Client: What surface does the binder cover? The target is an ArsR family transcriptional regulator from Haloferacales, possibly just one domain.

Target: MSNPTTAQSDIGESLGHTLKDPAQSGILSVLIREAGYELNPSRICKQAGLDLETFYENIDELEESGLVQYTYIVGNGPVYEVDRSNLSSAIEALA

Starting binder, a 74-residue minibinder: NREKEMSEEEIERKEKLYRKALKELAKLIEKFEKMREEARKNGKDEEILDKILHKEIKKTYKRAINALEILEED

Structure prediction before any mutation:
């Protein structure tokens, strides 16, 4: 097998894609504004103007890109925050 | 022989500066999304907005990071 594998998205490309998507940019904007705090989905959606269905449709891509990370709190579910180091790297790489 | 560590006060000050830069970035993203929505309604080119947003994000973040690095040089 000599076919090249699909290269992982460069984090700068991931940020660029996120900024073009209204739902993802909204989620990222909220988490950037609240940097230093972990927010649950309900609070993110309230601030971003999204319903939960839209949030869950988009959050996995954000987490996989490395721009957002989550912690699972037993009894409360996941909470999210921006990954500050990866955000910095993405901004530096942004085309 | 004890290496200096950043004081609790210095750590807090750096965090405030970084959070301020992040809040500015969030405002840019929110402003851009409103402008994108308006351009979409009026049939205008959204790609120019993307270029402007990317440039403004880099400029805002670089200024903030440079300020943090200057504080660390002492």
């Amino acid at each position: 097998m000599s076919n090249p594998t699909t290269a992982q998205s460069d984090i700068g490309e991931s940020l660029g894609h996120t900024l073009k998507d209204p739902a993802q940019s909204g989620i990222l904007s909220v988490l950037i504004r609240e940097a230093g705090y972990e927010l649950n989905p309900s609070r993110i959606c309230k601030q971003a103007g999204l319903d939960l269905e839209t949030f869950y449709e988009n959050i996995d891509e954000l987490e996989e890109s490395g721009l957002v990370q989550y912690t699972y709190i037993v009894g409360n579910g996941p909470v999210y925050e921006v990954d500050r180091s990866n955000l910095s790297s993405a901004i530096e790489a942004l085309a | 022989n004890r290496e200096k560590e950043m004081s609790e006060e210095e750590i807090e000050r750096k965090e405030k500066l970084y959070r301020k830069a992040l809040k500015e970035l969030a405002k840019l993203i929110e402003k851009f999304e409103k402008m994108r929505e308006e351009a979409r309604k009026n049939g205008k080119d959204e790609e120019i907005l993307d270029k402007i947003l990317h440039k403004e994000i880099k400029k805002t973040y670089k200024r903030a990071i440079n300020a943090l690095e200057i504080l660390e040089e002492d």

Consultant: A mostly helical face of the target, with hydrophobic Leu19, Ile32, Ile91 and Leu94 among positively charged Lys20, Arg33 and Arg84. The binder lays two helices across it. Every structure and binding effect here is computed, not measured. Substitutions are always in the binder, and each variant is compared with the working design, the best so far.

Client: Is Tyr61His with Asp74Gln an improvement or a regression?

Consultant: A predicted improvement. On the second helix, His61 keeps tyrosine's hydrogen bond to target Ser88 and contact with Ile91, and adds Glu92. Position 74, at the tail, has no lasting contact either way. The smaller polar ring may fit better, though its effect isn't isolated. Both substitutions enter the working design.

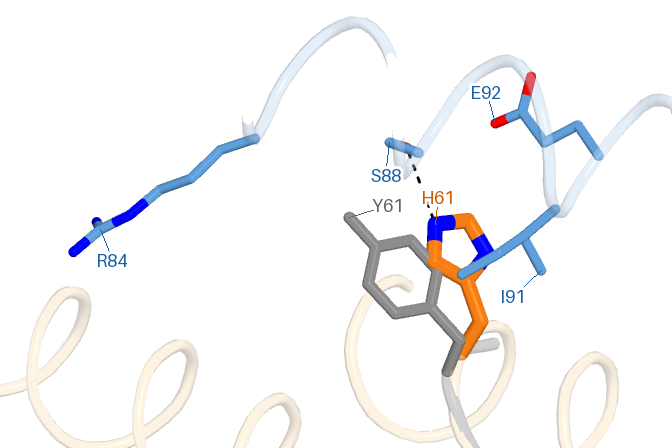
Tyr61His beside target Ser88, Ile91 and Glu92, with the old side chain gray, the new orange and target residues blue. Only one of the repeated predictions is pictured each time, with dashes for its possible hydrogen bonds; the description keeps to bonds found in a majority of the models.

Client: Does Glu15Ala with Arg36Leu weaken the interaction?

Consultant: Yes, sharply, in the prediction. On the first helix, Ala15 gives up a salt bridge to target Arg84. Leu36 lies against target Leu19 and Lys20 but cannot make arginine's hydrogen bond to the Leu19 backbone. New polar contacts with Lys20 elsewhere apparently don't compensate.

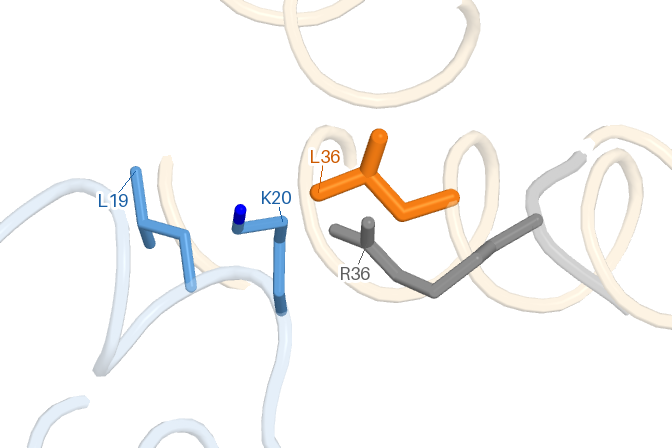
Arg36Leu near target Leu19 and Lys20, with the old binder superimposed on the new pose.

Client: How do Arg19Phe and Lys58Tyr affect recognition of the target?

Consultant: Predicted recognition suffers. Phe19 removes a positive charge near target Arg84 but loses a hydrogen bond to the Ala35 backbone. Tyr58 rests against target Glu92 and Ala95, whereas lysine bonded to the backbone of Ile91, Glu92 and Leu94. Trading hydrogen bonds for ring contacts may be the cost.

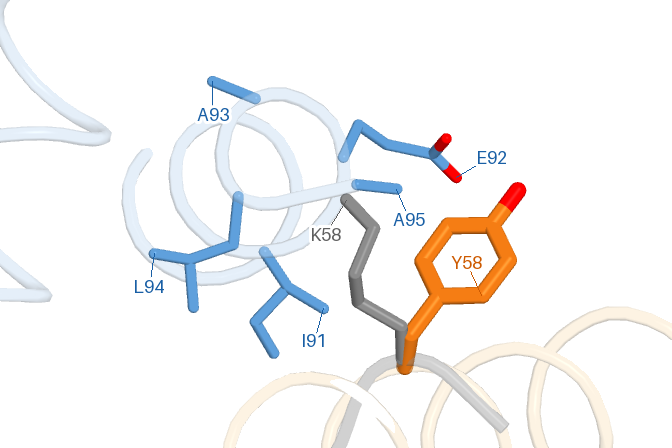
Lys58Tyr beside target residues Ile91 through Ala95.

Client: Tighter or looser after Leu22Ile and Asp50Tyr?

Consultant: Much looser, by prediction, with no reliable placement of the binder. Leu22 sat against target Ile32, and Asp50 against Lys20. Isoleucine branches closer to the backbone and tyrosine trades charge for bulk, so either might disturb the fit.

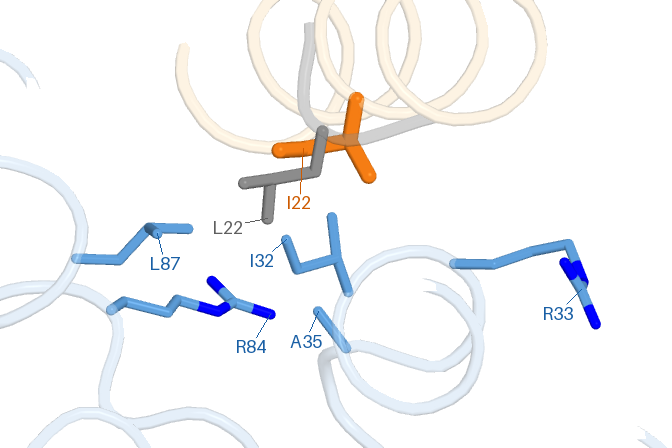
Leu22Ile near target Ile32, Arg33 and Ala35, with the variant superimposed on the earlier pose.

Client: Do Ala26Pro and His61Phe make an improvement or a regression?

Consultant: A large predicted regression. Pro26 keeps target Ser29 and Ile32 but loses Arg33, and proline tends to distort a helix. Phe61 cannot hydrogen-bond to target Ser88 and retains only Ile91.

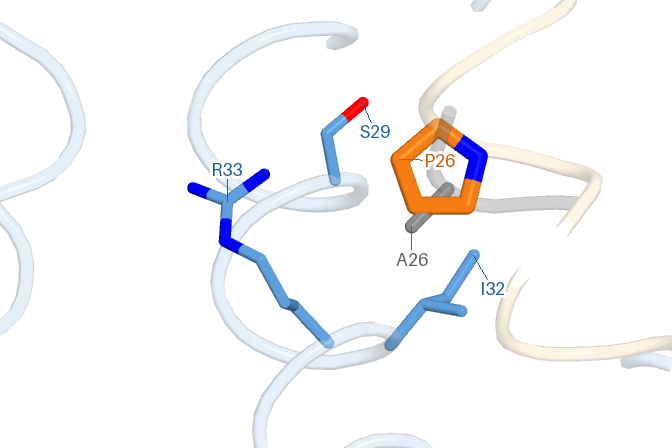
Ala26Pro beside target Ser29, Ile32 and Arg33.

Client: Do Glu15Trp, Arg19Trp, Leu22Met and Ala26Tyr weaken the interaction?

Consultant: Yes, the modelled interaction is far weaker. Trp15 loses the salt bridge to target Arg84, and Trp19 contacts Ala35 without arginine's hydrogen bond. Met22 only grazes target Ile32, and Tyr26 loses it altogether. The added bulk may hold the first helix away.

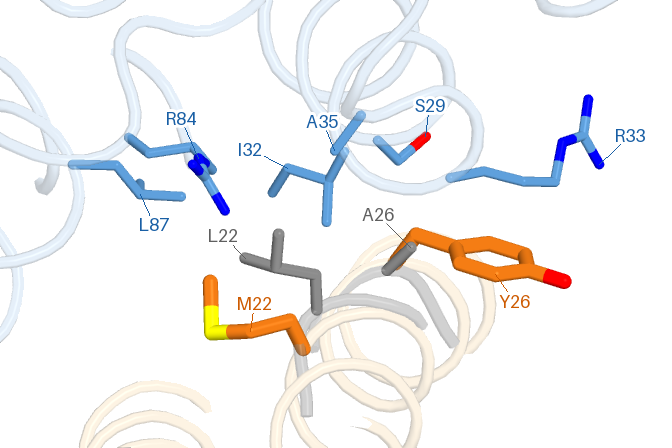
Ala26Tyr and Leu22Met near target Ser29, Ile32, Arg33 and Leu87.

Client: What happens to recognition with Tyr18Ile, Arg19Gln, Glu33Ala and Leu53Met?

Consultant: It is predicted to improve. Ile18 gives up contact with target Arg84, and Gln19 removes the like charge beside it, along with the bond to Ala35. Ala33 keeps target Pro22 but loses a hydrogen bond to Ser25, while Met53 keeps Leu19. Elsewhere, binder Ala26 and Arg40 gain hydrogen bonds to target Ser29 and Lys20. Less repulsion and a resettled first helix may explain it. All four carry forward.

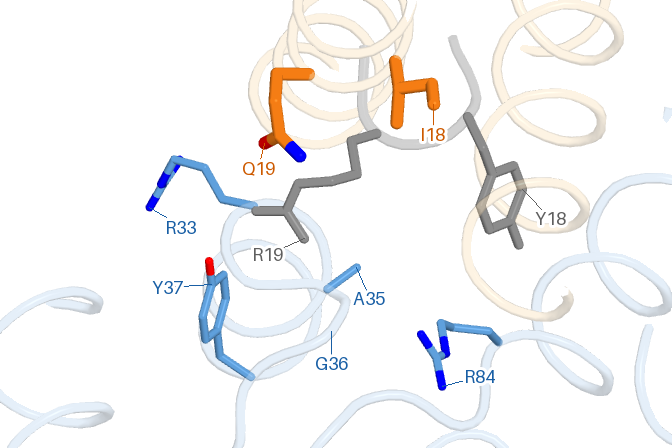
Arg19Gln and Tyr18Ile near target Arg33, Ala35 and Arg84.

Client: Is binding tighter or looser with Ala26Tyr, Glu37Tyr, Asp50Glu and Ile65Asn?

Consultant: Far looser is the prediction, and the binder's position becomes uncertain. Ala26 nestled against target Ser29, Ile32 and Arg33, where a ring may not fit. The other residues met target Pro22 (Glu37), Lys20 (Asp50, by a salt bridge), and Ile91 and Glu92 (Ile65), so blame can't be assigned.

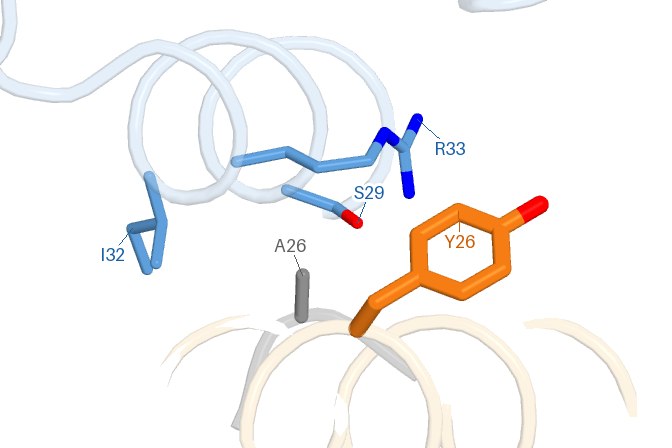
Ala26Tyr near target Ser29, Ile32 and Arg33, with the variant superimposed on the earlier pose.

Client: Improvement or regression for Lys27Asp with Arg36Val?

Consultant: An improvement, as modelled. Lys27 had no lasting contact, whereas Asp27 forms a salt bridge with target Arg33. Val36 keeps target Lys20 and adds Pro22, and binder Phe32 gains Leu19 and Lys20. Removing two positive charges plausibly suits this positive surface, though the earlier Arg36Leu variant shows that losing the arginine guarantees nothing. Both join the working design.

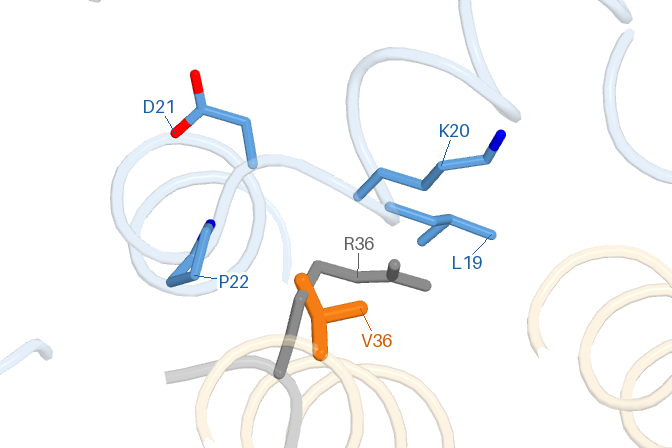
Arg36Val beside target Leu19, Lys20 and Pro22.

Client: Is the interaction weakened by Gln19Leu, Ala26Arg, Glu30Asp and Glu37Asp?

Consultant: Yes, greatly, with no dependable pose predicted. Arg26 would bring bulk and positive charge beside target Arg33. Shortening Glu30 could break its bonds to target Ser29 and Arg33. Gln19 only brushed target Arg33, and Glu37 lay against Pro22.

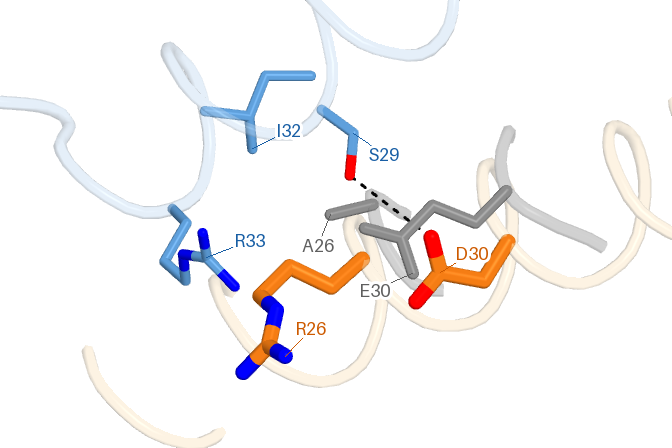
Ala26Arg and Glu30Asp near target Ser29, Ile32 and Arg33.

Client: How is recognition affected by Leu25Met, Phe32Gly, Ala64Met and Leu68Val?

Consultant: It suffers badly in the model. Met25 adds target Leu87, and Met64 meets Ile91 more fully. But Gly32 abandons target Leu19 and Lys20, while Val68 loses Arg84 and Leu87. The two shortened side chains probably give up more than the methionines add.

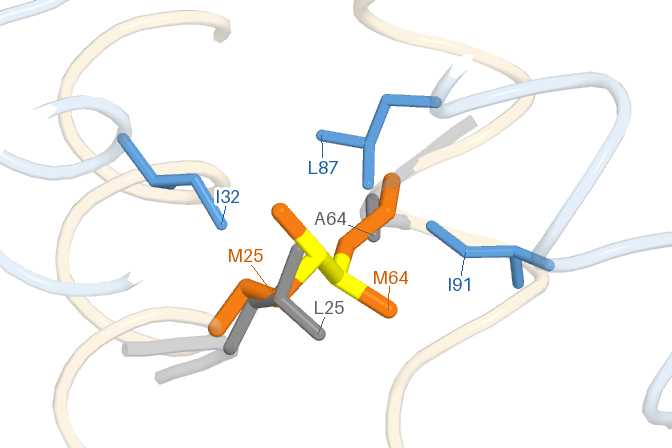
Leu25Met and Ala64Met near target Ile32, Leu87 and Ile91.

Client: Tighter or looser with Leu22Val and Glu69Pro?

Consultant: Predicted to be much looser, without a trustworthy pose. Valine may fall short of target Ile32, which leucine reached. Glu69 hardly met target Ser88, but proline there could kink the second helix.

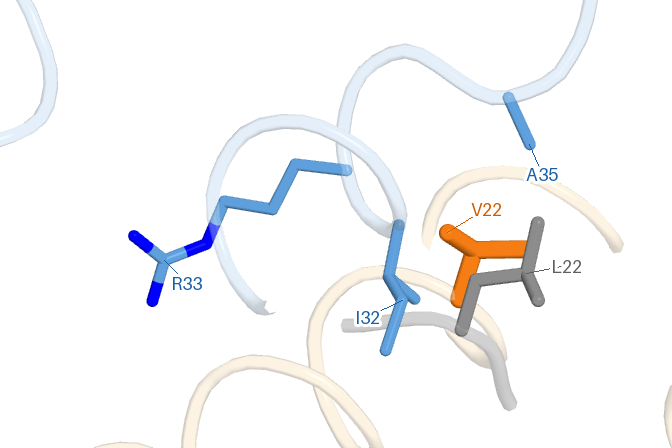
Leu22Val near target Ile32, Arg33 and Ala35.

Client: Is His54Gln with Leu68Met an improvement or a regression?

Consultant: A large computed regression. His54 lay against target Leu94 and hydrogen-bonded to its backbone, while Gln54 only skims it. Met68 keeps leucine's partners, target Arg84, Leu87 and Ser88. That points tentatively to the histidine, though contacts with target Pro22 also fall away.

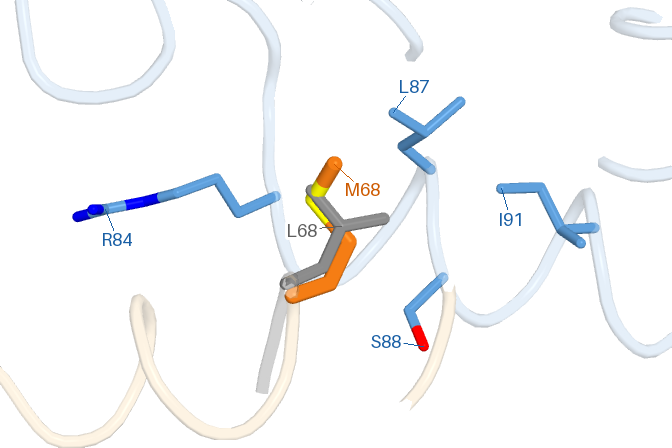
Leu68Met beside target Arg84, Leu87, Ser88 and Ile91.

Client: Does Glu30Leu with Met53Asn weaken the interaction?

Consultant: Yes, severely, and the prediction settles on no credible arrangement. Leucine cannot reproduce Glu30's hydrogen bond to target Ser29 or salt bridge to Arg33. Short, polar asparagine seems ill suited to replace Met53, which spanned target Gly16, Leu19, Lys20 and Leu94.

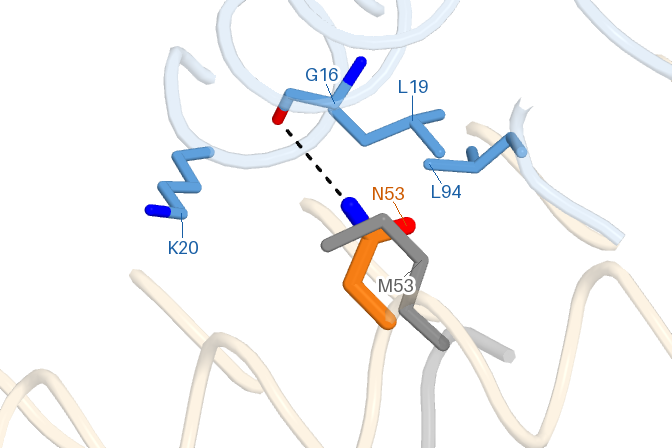
Met53Asn near target Gly16, Leu19, Lys20 and Leu94.

Client: What do Ile52Lys and Lys58Val do to recognition?

Consultant: Predicted recognition suffers heavily. Position 52 has no lasting target contact either way, and Val58 meets target Ala95 more fully than lysine does, so these contacts don't explain it. Binder Phe32 and Met53 both lose target Lys20, perhaps because the helices shift.

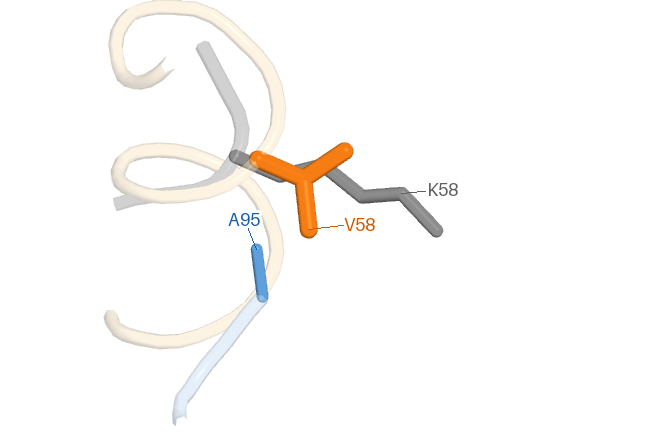
Lys58Val beside target Ala95.

Client: Tighter or looser after Lys23Glu, Glu30Leu, Arg40Trp and Ile57Trp?

Consultant: Far looser, as computed. Glu23 removes a like charge near target Arg33, and Trp57 extends from Ala95 to Ile91 and Leu94. However, Leu30 loses the bonds to target Ser29 and Arg33, and Trp40 the bond to the Lys20 backbone. Extra hydrophobic contact apparently doesn't make up for them.

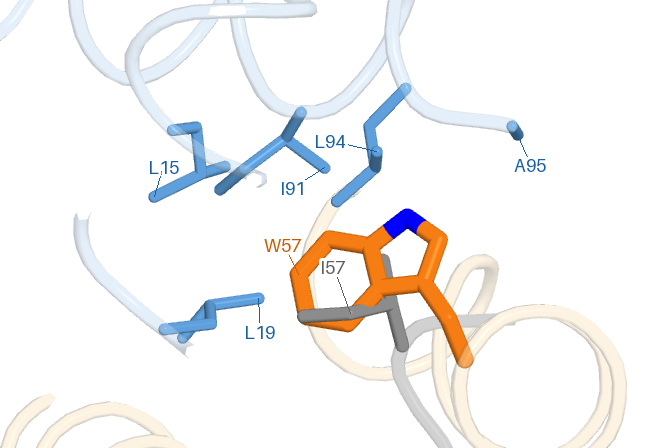
Ile57Trp near target Leu19, Ile91, Leu94 and Ala95.

Client: Are Phe32Leu and His61Gly an improvement or a regression?

Consultant: A large regression in predicted binding. Leu32 keeps target Leu19 but loses Lys20. Gly61 gives up histidine's contact with target Ala95 and scarcely reaches Ile91. Glycine may also loosen the helix.

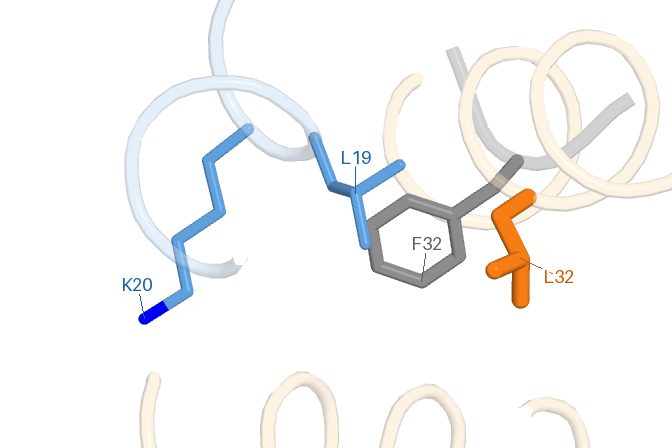
Phe32Leu beside target Leu19 and Lys20.

Client: Do Glu37Lys and Leu68Glu weaken the interaction?

Consultant: Yes, the predicted weakening is large. Lys37 still meets target Pro22 but adds positive charge near Lys20. Glu68 hydrogen-bonds to target Ser88 yet surrenders leucine's packing against Arg84, Leu87 and Ser88, probably a poor exchange.

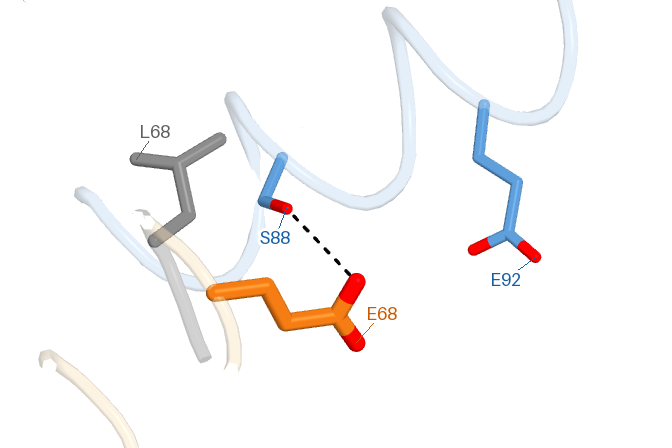
Leu68Glu near target Ser88 and Glu92, with the old binder superimposed on the new pose.

Client: Which design comes out best overall?

Consultant: The one carrying Tyr18Ile, Arg19Gln, Lys27Asp, Glu33Ala, Arg36Val, Leu53Met, Tyr61His and Asp74Gln. It is predicted to bind far better than the start, with a confidently modelled interface.

Final binder: NREKEMSEEEIERKEKLIQKALKELADLIEKFAKMVEEARKNGKDEEILDKIMHKEIKKTHKRAINALEILEEQ

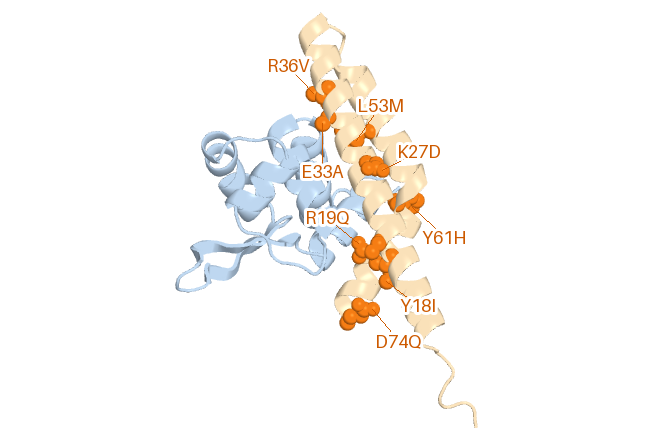
The final complex, with the target pale blue, the binder pale orange and side chains that differ from the start as orange spheres.

Client: So what does this target want from a binder?

Consultant: Substitutions always came in groups, so single-position preferences are inferences. The predictions favor well-fitted hydrophobic side chains: binder Leu22 and Leu25 against target Ile32, Phe32 and Met53 against target Leu19 and Lys20, and Leu68 against target Leu87. Binder position 26 seems to need something as small as alanine.

Around these, they favor acidic residues facing the target's positive charges: binder Asp27 and Glu30 for Arg33, Asp50 for Lys20, and Glu72 for Arg84. Binder Arg40 and His54 add hydrogen bonds to the target backbone at Lys20 and Leu94.

They disfavor proline or glycine within the helices, bulk at position 26, reshaping Leu22 or Leu68, and giving up polar bonds merely for more hydrophobic contact.